# A nanobody against the small ribosomal subunit protein bS6

A tryptophan on one of the β-strands of the small ribosomal subunit protein bS6 was the landmark of the site studied here, a stretch of sheet bordered by loops. All structures were computed rather than measured, as was every verdict on whether a mutation strengthened, weakened or preserved binding.

Target sequence: MATTKYEVTYIIKPDIDEDNKKALVENYDKVIADNGGTMVESKDWGKRRFAYEIDKYREGTYHIMTFTADNADAVNEFSRLSKIDNAILRSMTVKLDK

Starting nanobody: EVQLVESGGGLVQPGGSLRLSCAASGYSVSLYIMGWYRQAPGKGREFVAAIFGDGSTKYADSVKGRFTISRDNSKNTVYLQMNSLRAEDTAVYYCAAADLRRGLTTYWGQGTQVTVSS

The two are predicted to dock like this:
């Protein structure tokens, strides 16, 4: 059984209010935990402007989760949910190996 | 399509400096989130620094004040200036790129070795 370190970055729409942003982040932290992930770090990297327009937005709030897992269940469930979440502009997953 | 080639690694004494380069082809570095990661022997890959499309930067706490990420759009190249190097900075350093317009695929270079030793 091999434990893998993942880094997931997701970008939240800039017009979300602070309470809804907090709940959204807590929900995705829970999604990782509920699907076999062990959270190492969940950090807000702040609102940043894009070089170009994305879905009619010029900026977004970057959030970074680093976690470990024995399989891809947590990554797969996060990916599924984030793609249908209206508050999420983009997400990416990096497999950090070891 | 997208290729990232790191260079500039080597052997350096503690307190020394190195500048790493990441030459990109296939796409413009000004359109990507560009970053540096490193992997020490026996450890996982860790974040070092990133430069975003708007020119803003982010650094790992362990390198703040010592490392500077920058880019030169005319050369399609991203740099990592590493000053005040320590033994714990010894690692293979990887350049990474993420293109927000094309679905956030992350591209990796092959890595360049940095060794800080007396």
């Amino acid at each position: 059984m091999a434990t893998t370190k993942y880094e997931v970055t997701y970008i939240i729409k800039p017009d979300i209010d602070e309470d809804n942003k907090k709940a959204l982040v807590e929900n995705y932290d829970k999604v990782i935990a509920d699907n076999g992930g062990t959270m190492v770090e969940s950090k807000d990297w702040g609102k940043r402007r894009f070089a170009y327009e994305i879905d009619k937005y010029r900026e977004g709030t970057y959030h970074i989760m680093t976690f470990t897992a024995d399989n891809a269940d947590a990554v797969n469930e996060f990916s599924r949910l984030s793609k249908i979440d209206n508050a999420i502009l983009r997400s990416m997953t990096v497999k950090l190996d070891k | 399509e997208v290729q990232l080639v790191e260079s500039g690694g080597g052997l350096v004494q503690p307190g020394g400096s190195l500048r790493l380069s990441c030459a990109a082809s296939g796409y413009s570095v000004s359109l990507y989130i560009m970053g540096w990661y490193r992997q020490a022997p026996g450890k996982g890959r860790e974040f070092v620094a990133a430069i975003f499309g708007d020119g803003s930067t982010k650094y790992a706490d362990s390198v703040k004040g010592r490392f500077t990420i920058s880019r030169d759009n005319s050369k399609n190249t991203v740099y990592l200036q590493m000053n005040s190097l320590r033994a714990e900075d010894t690692a293979v350093y990887y350049c990474a790129a993420a293109d927000l317009r094309r679905g956030l695929t992350t591209y990796w270079g092959q890595g360049t070795q940095v060794t800080v030793s007396s």

Nanobody positions were numbered sequentially, not by an antibody scheme. In the starting model, the target's tryptophan, W45, lay against binder residues F47, F52 and K58, while CDR3 reached target R90 and M92. Each candidate was built on and compared with the incumbent, the best design up to that point.

## 1. L100R

Predicted affinity fell with L100R in CDR3. The leucine had rested against target F50 and I54, its backbone hydrogen-bonded to target R90. The arginine variant could not be placed reliably, but a positive charge was probably a poor match for nonpolar neighbors and a nearby arginine. The starting design remained the incumbent.

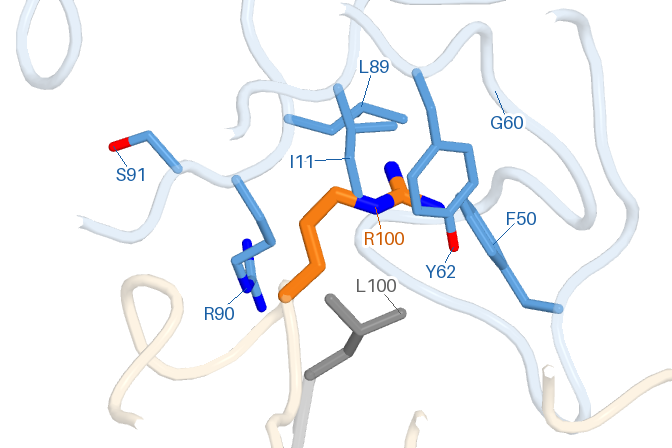
L100R overlaid on the earlier pose near target F50, Y62 and R90, with the old side chain gray, the new one orange and target residues blue. These views use one predicted model apiece and draw its polar contacts as dashes; the text goes by what most predictions agree on, which may be fewer bonds.

## 2. M34V, F52Y and L100I

Together, M34V, F52Y and L100I were computed to be unfavorable and were discarded. M34 in CDR1 had made no persistent target contact, whereas F52 in CDR2 had touched target W45, R48 and Y62. No dependable pose emerged, so the effects of the added hydroxyl at 52 and the β-branching at 34 and 100 could not be separated.

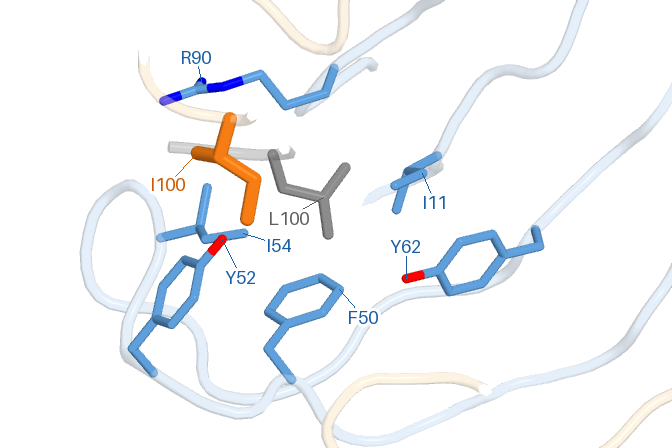
L100I superimposed on the earlier pose, with target F50, I54 and R90.

## 3. F52Y

F52Y alone was predicted to destabilize the complex and was not kept. Although the variant's pose was uncertain, the only chemical difference was a hydroxyl, which suggested that the space among target W45, R48 and Y62 suited an unsubstituted ring. This mutation could have accounted for the preceding result without help from the other two.

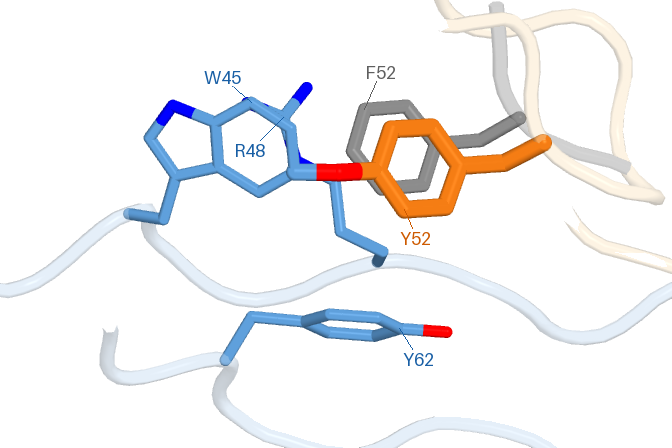
F52Y among target W45, R48 and Y62.

## 4. G53E

With G53E in CDR2, predicted affinity rose. Glycine had offered the target no lasting contact, while glutamate lay against F50 and A51 in a target loop. The gain plausibly came from occupying unused space at the edge of the interface. This candidate became the incumbent.

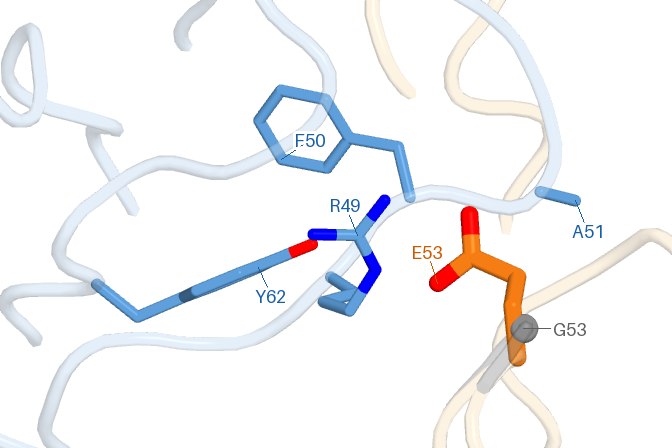
G53E beside target R49, F50 and A51.

## 5. E53K

E53K was predicted to be severely damaging. The glutamate's contacts with target F50 and A51 gave way to an unresolved binding mode. Since that target loop follows R48 and R49, electrostatic repulsion of the lysine was a reasonable explanation. E53 stayed.

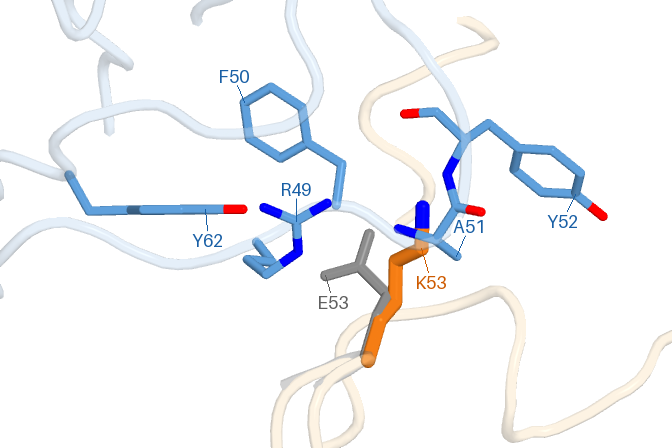
E53K overlaid on the earlier pose, near target R49, F50 and A51.

## 6. F52V, S56E and T106I

Predicted affinity fell sharply when F52V, S56E and T106I were combined, and none was retained. Valine removed the ring that met target W45, R48 and Y62, and glutamate replaced a CDR2 serine hydrogen-bonded to R48. T106 in CDR3 had only grazed target M92 and V94. Loss of the ring was a likely contributor, but without a trustworthy pose or the single mutants, the cause stayed open.

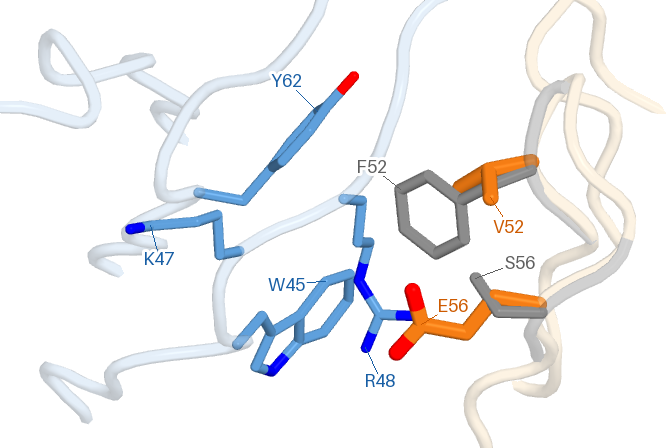
F52V and S56E superimposed on the earlier pose, with target W45, R48 and Y62.

## 7. G103P

G103P in CDR3 was computed to be strongly unfavorable and was dropped. The glycine had merely brushed target R90, and the variant had no well-defined pose, so contacts explained little. Proline restricts the backbone and may have excluded a loop conformation that glycine allowed.

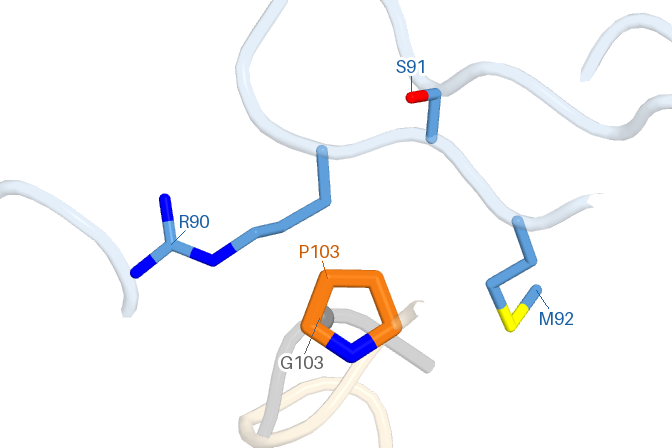
G103P near target R90, S91 and M92.

## 8. F52V, L100W and R101L

The combination of F52V, L100W and R101L was predicted to destabilize the complex greatly, leaving the incumbent unchanged. Besides losing the F52 ring, it replaced R101, which had leaned on target Y52. It also put the bulkiest side chain at 100, where leucine now only skimmed target I11, I54, Y62 and R90. The variant could not be positioned with confidence, and no single mutation could be blamed.

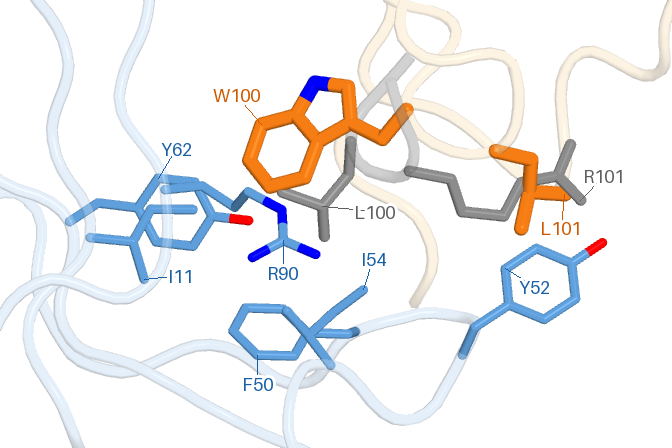
L100W and R101L overlaid on the earlier pose, among target I11, Y52, I54 and Y62.

## 9. L31D, K58Q and A98K

Predicted affinity rose sharply with L31D, K58Q and A98K. In CDR1, D31 kept the leucine's contact with target Y52 and added a hydrogen bond to it. In CDR2, K58 had sat close to the like-charged target R48; glutamine hydrogen-bonded to that arginine while still touching target W45. In CDR3, K98 preserved the alanine's contact with target M92 and formed a salt bridge with target E7.

Elsewhere, binder R45 gained a hydrogen bond from its backbone to target K5, binder E53 bonded to the backbone of target A51, and binder D54 settled against target R49. Better charge complementarity was a plausible reason for the gain, although no mutation could be credited individually. All three were carried forward.

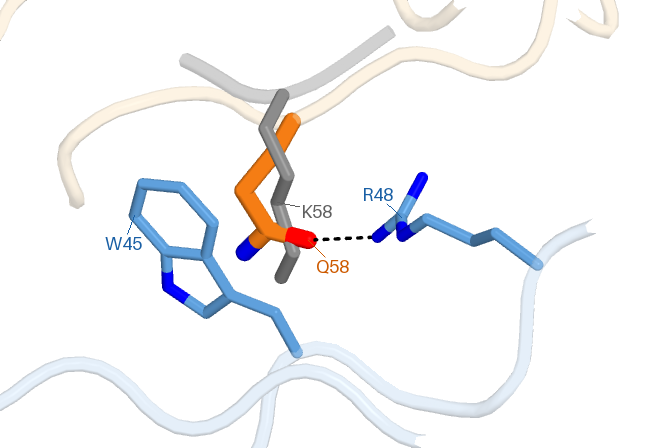
K58Q beside target W45 and R48.

## 10. I33Y, F52N and S56P

I33Y, F52N and S56P were jointly predicted to be highly damaging and were rejected. I33 in CDR1 had contacted target Y62, as had F52. Asparagine made position 52 small and polar, and proline removed the serine hydroxyl that could bond to target R48. Any of these might have mattered, and the pose was too uncertain to distinguish them.

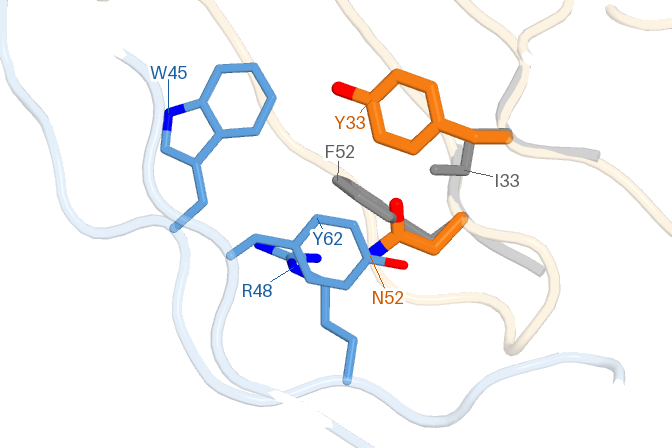
F52N and I33Y superimposed on the earlier pose, with target W45, R48 and Y62.

## 11. F52Y

On the current incumbent, F52Y was computed to be very unfavorable. Tyrosine still touched target R48 and Y62 but no longer met target W45. Binder E53 lost its hydrogen bond to the target A51 backbone, while binder R45 gained one to the backbone of target K98. The hydroxyl may have displaced the ring and disturbed its neighbor. Phenylalanine was kept.

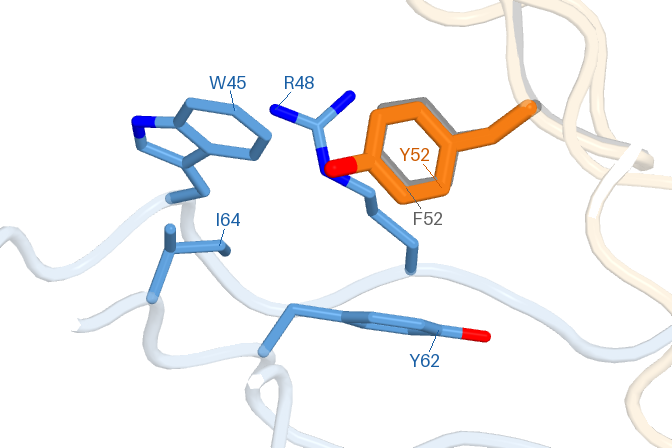
F52Y with target W45, R48, Y62 and I64.

## 12. F52I

F52I caused a steep fall in predicted affinity and was set aside. Isoleucine reached the same target residues, W45, R48 and Y62, but the surrounding contacts shifted. Binder T57 and Q58 lost their hydrogen bonds to R48, and E53 exchanged its bond to the target A51 backbone for one to Y62. New contacts from binder A50 to W45 and binder S56 to R48 did not compensate. Hydrophobicity alone seemed insufficient, and the flat ring probably helped organize the nearby polar interactions.

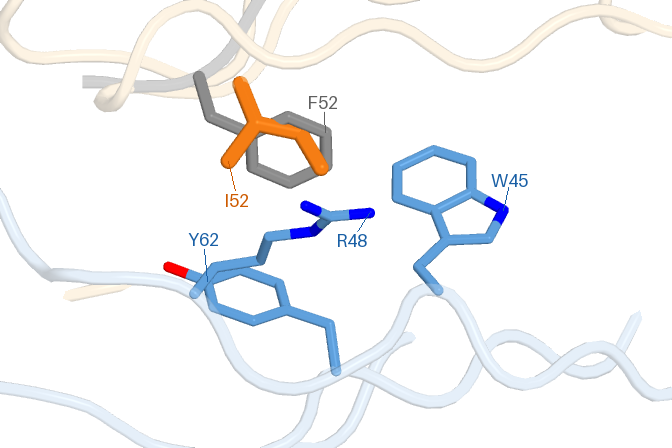
F52I among target W45, R48 and Y62.

## 13. E53N

E53N was predicted to be tolerated, with no clear change, so the incumbent kept glutamate. Asparagine still touched target A51 but lacked the backbone hydrogen bond and the contact with target F50. Neither those interactions nor the negative charge therefore appeared essential. Taken with glycine and lysine, this suggested that position 53 benefited from a side chain that reached A51 without carrying positive charge.

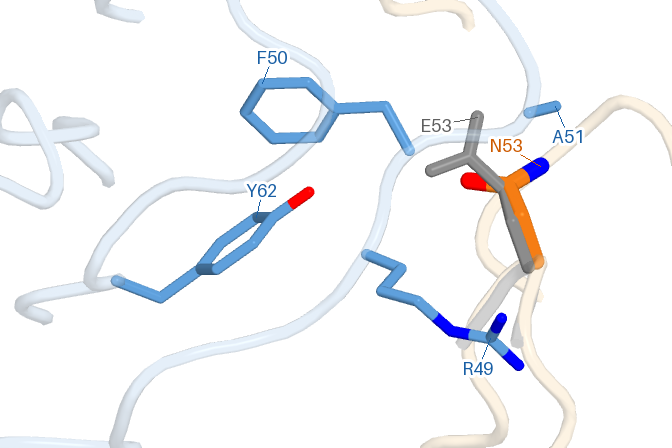
E53N near target R49, F50 and A51.

## 14. F52G

F52G was predicted to destabilize the complex severely and was discarded. Glycine left no side chain to meet target W45, R48 and Y62, and no reliable pose was found. An empty space and a looser CDR2 could both have contributed, in keeping with a need for the phenyl ring.

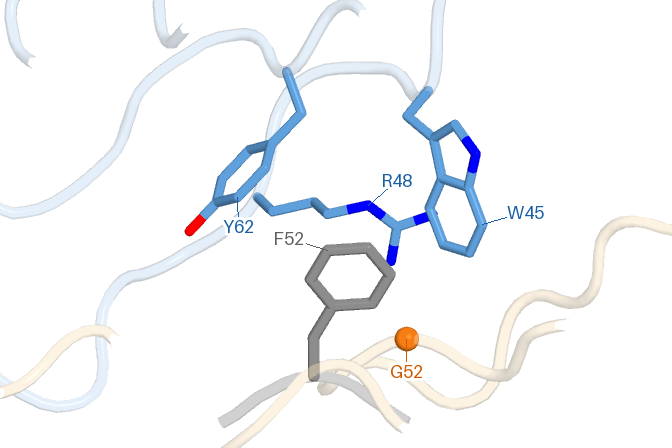
F52G with target W45, R48 and Y62.

## 15. L100F

L100F was predicted to be advantageous. In the incumbent, leucine lay against target I11, Y62 and M92. Phenylalanine kept those contacts, extended to target T9 and hydrogen-bonded through its backbone to target R90. The ring probably filled this largely nonpolar patch more completely, without the charge that arginine had brought. This candidate became the incumbent.

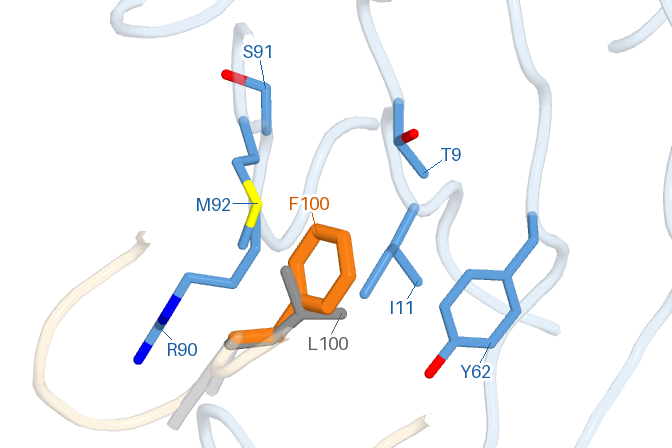
L100F among target T9, I11, Y62, R90 and M92.

## 16. D31L

The reversion D31L left predicted affinity essentially unchanged, and D31 was retained. Both side chains rested against target Y52, and the aspartate's earlier hydrogen bond was no longer evident in the incumbent. This suggested that the gain in candidate 9 owed more to K58Q, A98K or both.

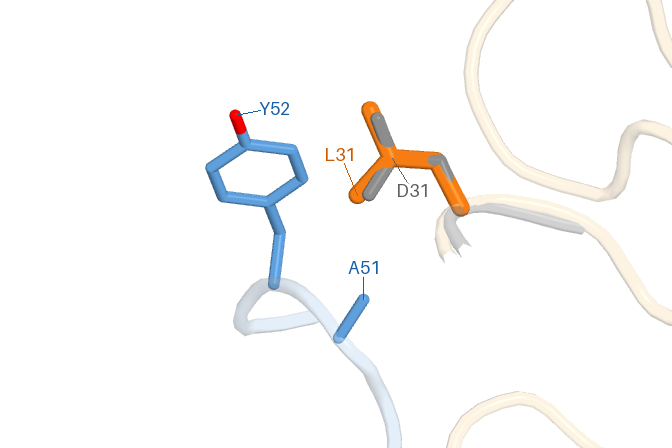
D31L beside target A51 and Y52.

## The resulting design

Candidate 15 was the best overall, carrying L31D, G53E, K58Q, A98K and L100F. Its predicted affinity was far above that of the starting nanobody, and its interface was modelled with confidence.

Final nanobody: EVQLVESGGGLVQPGGSLRLSCAASGYSVSDYIMGWYRQAPGKGREFVAAIFEDGSTQYADSVKGRFTISRDNSKNTVYLQMNSLRAEDTAVYYCAAKDFRRGLTTYWGQGTQVTVSS

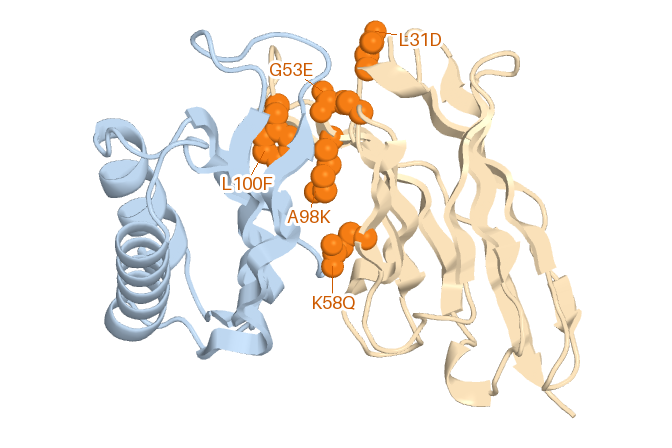
The whole final complex, with the target pale blue, the binder pale orange and the side chains that differ from the start as orange spheres.

## What the predictions favored

The predictions favored phenylalanine at two binder positions: 52, against target W45, R48 and Y62, and 100, against target T9, I11, Y62 and M92. Around these, they favored a glutamine at 58 facing target R48 and a lysine at 98 paired with target E7, although these two were never tested separately. Position 53 accepted glutamate or asparagine beside target A51, and position 31 accepted aspartate or leucine against target Y52.

The binder's framework also carried the modelled interface, with Y37 at target E7, R45 and W108 at target L96, F47 at target W45, and D61 paired with target K43. These positions were never varied, so their preferences remained unknown.

The predictions argued against lysine at 53, arginine at 100 and proline at 103. Most consistently, they argued against replacing binder F52, where even the close relatives tyrosine and isoleucine lowered computed affinity.